# Mutating a minibinder against a DUF6483 family protein

The target is a DUF6483 family protein from Negativibacillus, or possibly one domain of it.

Target sequence: MAREDFLKRQMEGLIRVYAKLLFNKEYKGEEWEELVPTTPQGEPISLQDDLDRMLSLGEIGQAEDLLFEVLEEAVEQKVSRRECEELVTWFYEQLTRMSDEELHCGDFSREEIIDGQAQALFLCIQTEY

Starting binder sequence: NLEELLELLELYYKAKQELFKEFLEMQQNGEEPSKEQFKAFIFFRKEYRKIKKKVKKAKKKLQ

Co-folded model of the target and the binder:
């Protein structure tokens, strides 16, 4: 709880990137059936909450796709490496804690967790400190 | 059509995975990917996600 709140407050760079991606999708008219994780009430957008919600619904691959879309933009926008690594570590920790049954239901494997985390951390080292 | 989309999906998946393997080998040798290699990797990742969406859409049409 306290650790998760701390990460939310320290991820302001990633929140700006995420908001930009949402604005671009809305402007371009893209449809993201699995990736429409915004509040219409003007509340702060929470990337971590949106990813967690997708995982709870079994949308594991879709959540990972969103993570990578944000990370790739974060490299381009030079978001801090620390912010990116903290999000990545949190995300793959959630996947690692899932049971084999939860992963299977989400059409995901332990091998994909290892591969995905390696590629996500690689993207993090491409961002600015 | 779906068959062509699945072939493209496999093509982009393999392209990104092979390039990432090269990055891991370079990292072991203390090397970094060139800007061109990194841009290609990001391109393959973005195309892979685009094709994944098209495959999902095509599968819905078959239902």
């Amino acid at each position: 709880m306290a650790r998760e709140d701390f990460l939310k407050r320290q991820m302001e760079g990633l929140i700006r990137v995420y908001a930009k991606l949402l604005f671009n999708k809305e402007y371009k008219g893209e449809e993201w059936e699995e990736l429409v994780p915004t509040t219409p009430q003007g509340e702060p957008i929470s990337l971590q909450d949106d990813l967690d919600r997708m995982l709870s619904l079994g949308e594991i691959g879709q959540a990972e796709d969103l993570l990578f879309e944000v990370l790739e933009e974060a490299v381009e926008q030079k978001v801090s490496r620390r912010e990116c690594e903290e999000l990545v570590t949190w995300f793959y920790e959630q996947l690692t804690r899932m049971s084999d049954e939860e992963l299977h239901c989400g059409d995901f494997s332990r091998e994909e967790i290892i591969d995905g985390q390696a590629q996500a951390l690689f993207l993090c080292i491409q961002t600015e400190y | 059509n779906l068959e062509e989309l699945l072939e493209l999906l496999e093509l982009y998946y393999k392209a990104k995975q092979e390039l990432f393997k090269e990055f891991l080998e370079m990292q072991q040798n203390g090397e970094e990917p060139s800007k061109e290699q990194f841009k290609a990797f990001i391109f393959f990742r973005k195309e892979y996600r685009k094709i994944k969406k098209k495959v999902k859409k095509a599968k819905k049409k078959l239902q």

All structures and binding effects described here are computed predictions, not measurements.

## 1. K46→R

Problem. In the starting design, our first incumbent, K46 on helix 2 only grazes the target's E72. What does K46→R do?

Solution. Predicted binding is essentially unchanged, so the incumbent stays. Arginine forms salt bridges with the target's E72 and E76, but exposed ion pairs may barely repay the cost of shedding water.

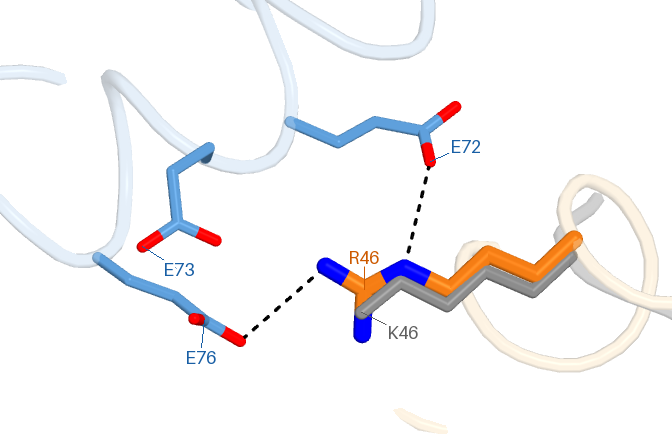
K46→R beside target E72, E73 and E76, with the old side chain gray, the new one orange and target residues blue. Dashes in these pictures mark polar contacts in a single prediction; the text counts only contacts that most of the models share.

## 2. R49→E

Problem. The binder's R49, on helix 2, lies against target D65 and E69 and forms a salt bridge with E72. How does the charge reversal R49→E fare?

Solution. The modelled interaction gets much weaker. The binder repositions, leaving the glutamate against target G61 and D65 and near the like charges of E64 and E112. Binder R45 also loses its packing against E72. Repulsion probably compounds the loss of the salt bridge.

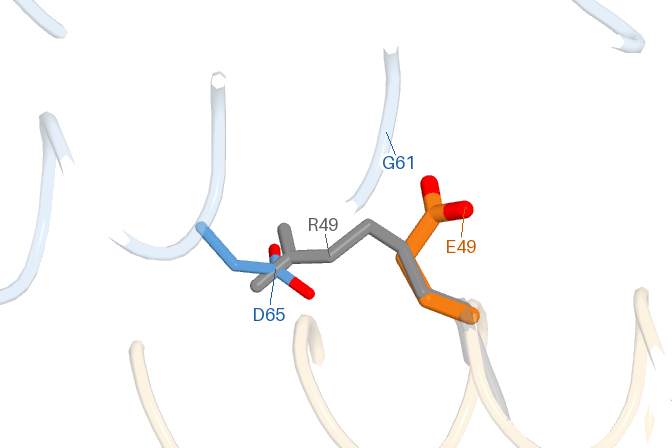
R49→E with target G61 and D65, the old binder overlaid on the new pose.

## 3. R49→Q

Problem. R49→Q puts a neutral, polar residue in place of the arginine that pairs with target E72. What follows?

Solution. This candidate underperforms badly in silico. The binder moves, glutamine settles against target G61 and D65, and binder R45 loses its packing with E72 and its hydrogen bond to Q119. Since no negative charge is introduced, losing the positive one seems costly in itself.

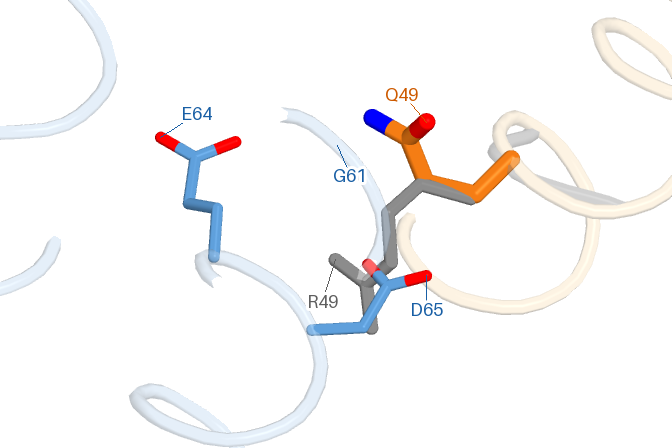
R49→Q with target G61, E64 and D65, the old binder superimposed on the new pose.

## 4. K52→I

Problem. Further along helix 2, K52 forms a salt bridge with the target's D65. What is the effect of K52→I?

Solution. The mutation is predicted to be strongly deleterious. Isoleucine finds no lasting partner, and as the binder shifts, its R45 trades target E72 for D65. The lysine's charge likely helps hold the helix in place along this acidic surface.

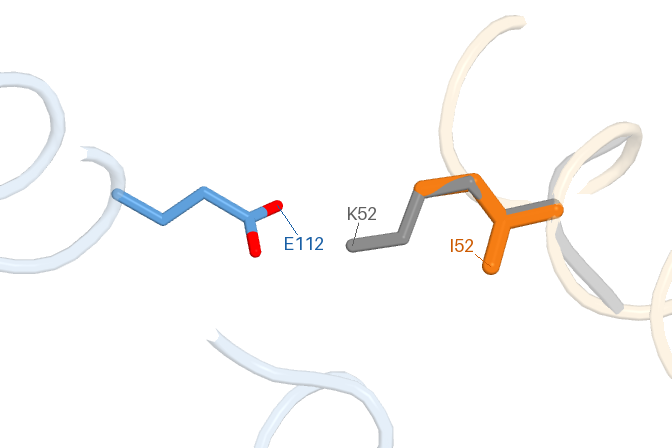
K52→I with target E112, the old binder overlaid on the new pose.

## 5. F38→L

Problem. F38, early in helix 2, rests against target V75, F122, L123 and Q126. How does the smaller hydrophobe of F38→L compare?

Solution. Predicted binding is improved, and this candidate becomes the incumbent. Leucine keeps only F122 and Q126, but the binder's nearby F41 now reaches target Q119 and L123. Removing bulk may let the neighboring ring seat more closely.

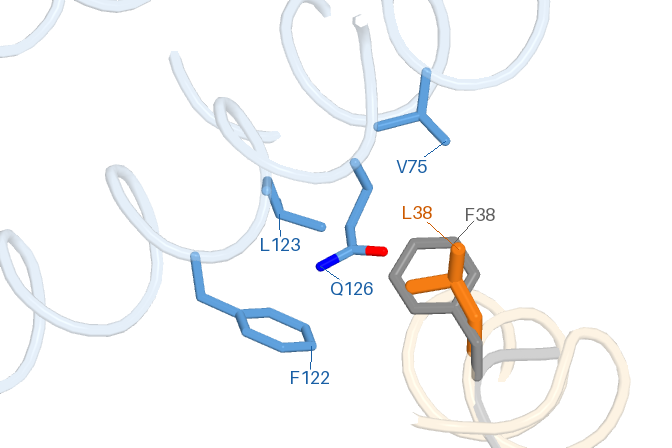
F38→L among target V75, F122, L123 and Q126.

## 6. R49→L

Problem. With L38 carried forward, binder R49 still contacts target D65 and E69 and pairs with E72. What happens with R49→L?

Solution. Modelled binding falls sharply. Leucine touches target G61, Q62 and D65 in an altered pose, while binder F41 leaves F122 and L123 and binder Q17 loses its hydrogen bond to D115. Nonpolar contact appears a poor substitute for a positive charge among carboxylates.

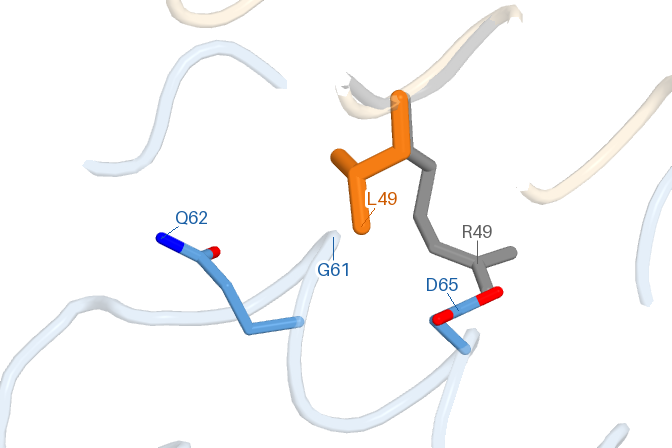
R49→L with target G61, Q62 and D65, the old binder laid over the new pose.

## 7. K46→M

Problem. In the incumbent, K46 lies against the target's E72. Does removing its charge with K46→M matter?

Solution. The mutation is predicted to be neutral and is not kept. Methionine only brushes E72. With lysine, arginine and methionine performing alike, this position seems to contribute little.

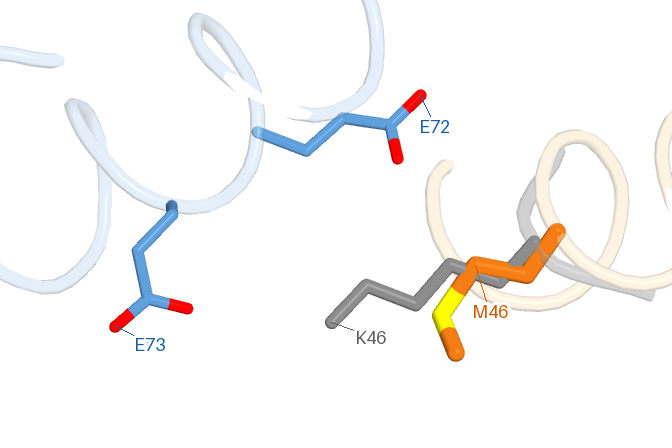
K46→M beside target E72 and E73.

## 8. F20→R

Problem. On helix 1, F20 sits against target A118, Q119 and F122. What does F20→R do?

Solution. The modelled interaction gets weaker. The binder adopts a different pose, with arginine forming salt bridges to target E111 and D115. These apparently cannot replace the ring's fit against a largely nonpolar patch, though the rearrangement makes the cause hard to isolate.

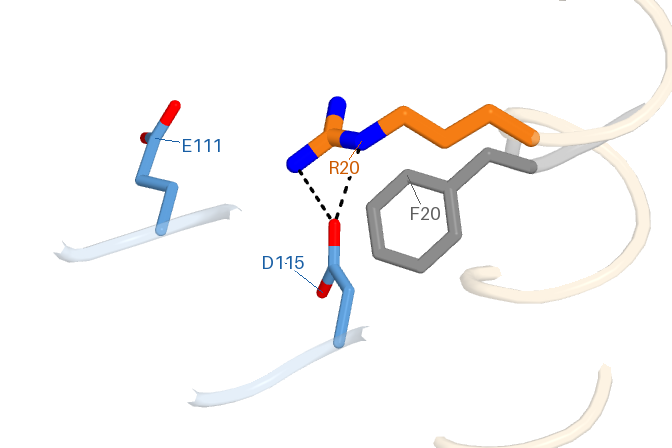
F20→R with target E111 and D115, the old binder superimposed on the new pose.

## 9. Q17→K

Problem. Q17, also on helix 1, hydrogen-bonds to target D115 and Q119. How does Q17→K fare?

Solution. Predicted binding is greatly reduced. Despite the nearby aspartate, lysine makes no persistent contact with the target. Glutamine's amide can both donate and accept hydrogen bonds, and it probably fits here in a way the longer, donor-only lysine cannot.

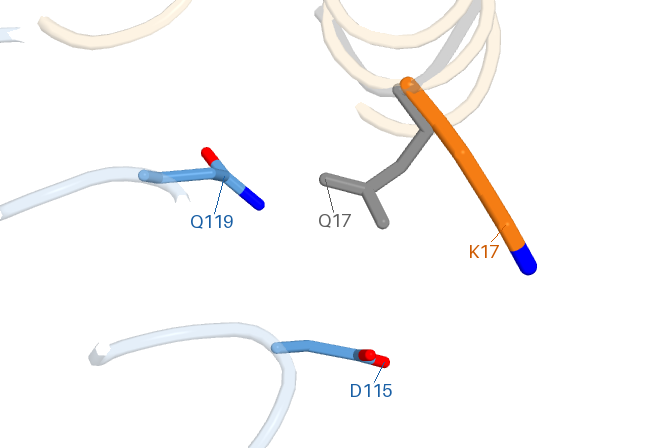
Q17→K near target D115 and Q119.

## 10. I42→F

Problem. I42, on helix 2, contacts the target's E72 and V75. What is the effect of enlarging it with I42→F?

Solution. The candidate outperforms the incumbent in silico and replaces it. The ring lies against E72 and L123, and the binder resettles. Its K16 gains a hydrogen bond to target Q119, its Q27 meets F122, and its P33 meets Q126. Meanwhile, binder Q17 releases D115, F41 leaves F122, and R45 gives up its salt bridge with E72. The larger side chain may fill the space between target helices better, although the benefit could also come from the new pose.

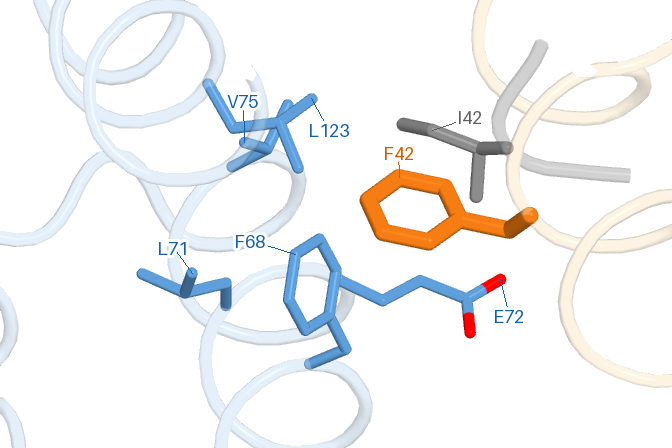
I42→F among target F68, L71, E72, V75 and L123.

## 11. R49→M

Problem. The incumbent now carries L38 and F42, and its R49 lies against target G61 and D65, forming a salt bridge with the latter. What does R49→M do?

Solution. The mutation is predicted to be deleterious. Methionine keeps the packing against G61 and D65 but cannot form the salt bridge, and binder K53 loses its own pairing with D65. As with the other replacements at 49, the missing positive charge is the likely cause.

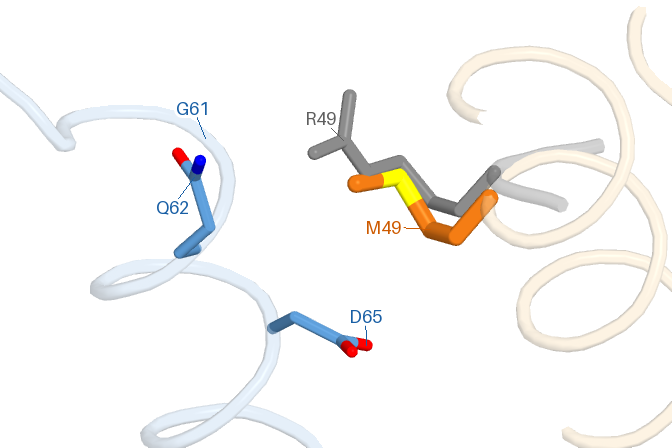
R49→M beside target G61, Q62 and D65.

## 12. L24→R

Problem. L24, on helix 1, has only glancing contact with the target's F122. How does L24→R compare?

Solution. The modelled interaction is about as strong as before, and the incumbent stands. Arginine has no regular target partner. The leucine's marginal contact was presumably worth little.

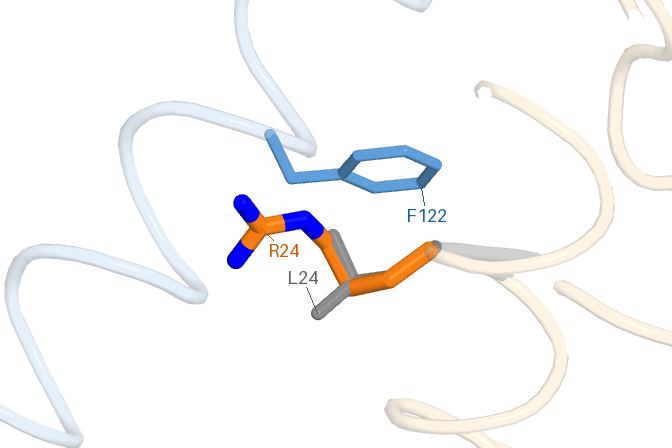
L24→R near target F122.

## 13. R45→I

Problem. The incumbent's R45, on helix 2, forms salt bridges with target E64 and D65 and leans against F68. What follows from R45→I?

Solution. This candidate underperforms by a wide margin in silico. Isoleucine still touches F68 but offers nothing to the carboxylates, suggesting that arginine's charged tip supplies much of its value.

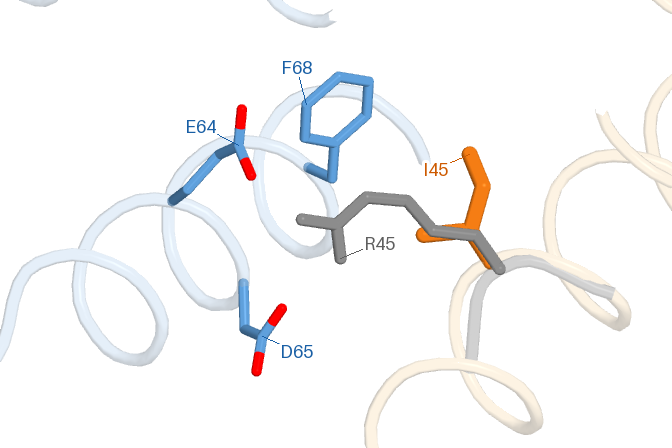
R45→I with target E64, D65 and F68.

## 14. K39→T

Problem. K39, on helix 2, makes no sustained contact with the target. What does K39→T change?

Solution. Predicted binding is effectively unchanged, and the mutation is left behind. Threonine does not engage the target either, so this charge is probably outside the working interface.

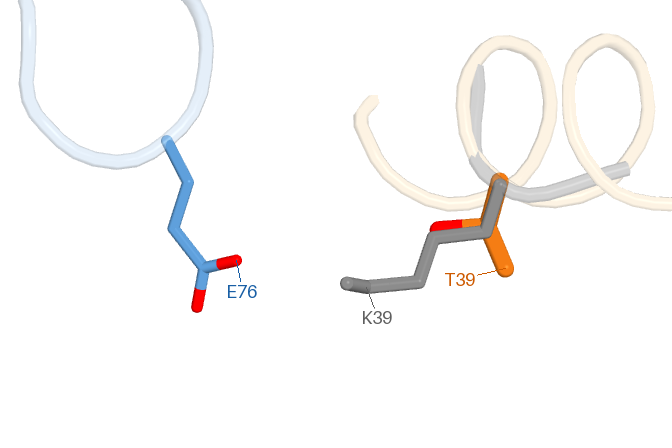
K39→T with target E76.

## 15. R45→Q

Problem. R45→Q places a polar amide where the binder's arginine meets target E64, D65 and F68. How does it fare?

Solution. The modelled interaction gets far weaker. Glutamine retains F68, but the salt bridges disappear, as does that between binder K53 and target D65. New hydrogen bonds join binder Y13 to target D115, Y48 to E112, and K52 to the backbone of D107. They evidently fail to compensate for the lost ion pairs.

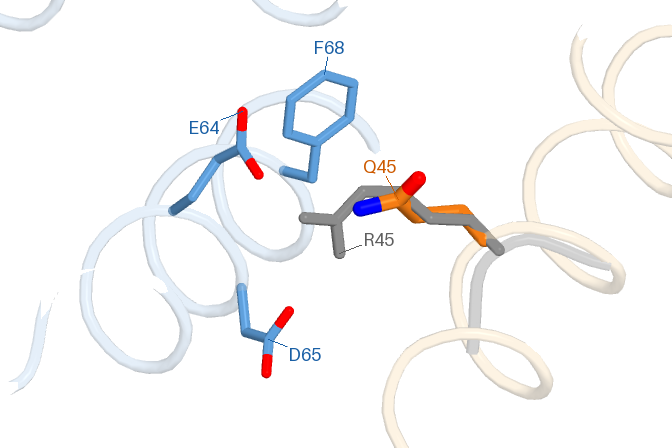
R45→Q with target E64, D65 and F68.

## 16. R45→E

Problem. R45→E reverses the charge of the binder residue that pairs with target E64 and D65 and touches F68. What is the result?

Solution. Predicted binding is severely reduced. Glutamate still contacts F68 but sits close to both carboxylates, and binder R49 loses touch with target G61. Repulsion is plausible, yet the neutral replacements also fare badly, so the absent positive charge is the best common explanation.

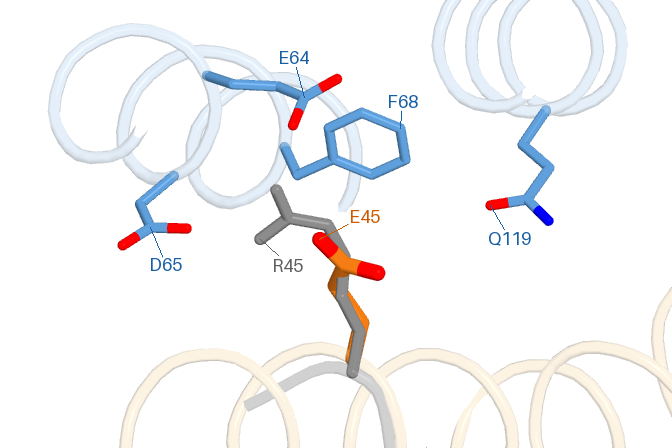
R45→E with target E64, D65, F68 and Q119.

## 17. A40→L

Problem. A40, on helix 2, has no consistent contact with the target. Does A40→L make a difference?

Solution. The mutation is predicted to be neutral, so the incumbent remains. Leucine also makes no stable contact, and its extra nonpolar surface presumably has nothing on the target to cover.

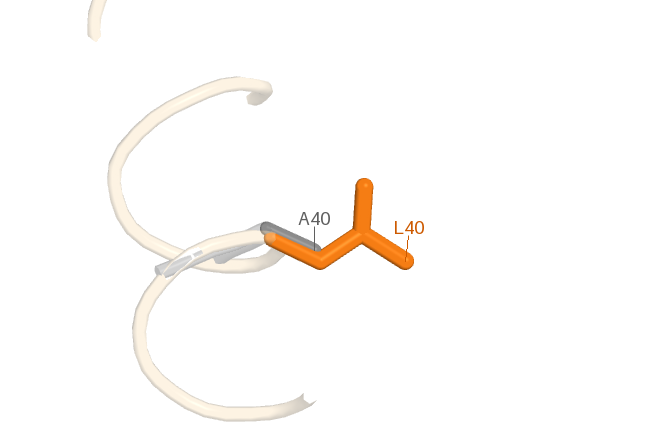
A40→L, with no target residue close enough to be drawn.

## The final design

The best design combines F38→L and I42→F. It outperforms the starting binder by a large margin in silico, and its interface is predicted with confidence.

Final binder sequence: NLEELLELLELYYKAKQELFKEFLEMQQNGEEPSKEQLKAFFFFRKEYRKIKKKVKKAKKKLQ

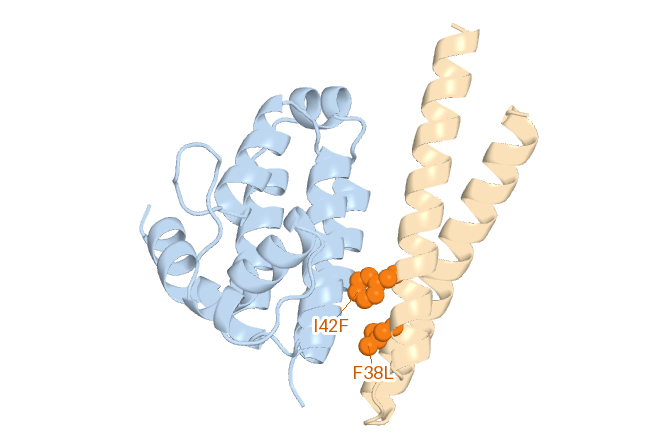
The final complex, with the target pale blue, the binder pale orange and side chains that differ from the start as orange spheres.

## What this target wants from a binder

The predictions favor positive charge facing the target's acidic surface. Binder R45 pairs with E64 and D65, and R49 with D65. Every replacement tried at either position, whether acidic, polar or hydrophobic, reduces predicted binding. Lysine is also favored over isoleucine at 52, whose partner changes from D65 initially to E112 in the final model.

Around target A118, Q119, F122, L123 and Q126, the models favor hydrophobes of the appropriate size: phenylalanine at binder position 20, leucine rather than phenylalanine at 38, and phenylalanine rather than isoleucine at 42. They also favor glutamine at 17, hydrogen-bonded to Q119. Binder K16, F23, Q27, P33, F41 and K53 make contacts too, but their importance is untested.

The predictions argue against removing the positive charges at 45, 49 and 52, and against introducing them at 17 or 20. Positions 24, 39, 40 and 46 tolerate the mutations tried without any predicted gain, even when, as at 46, new salt bridges form.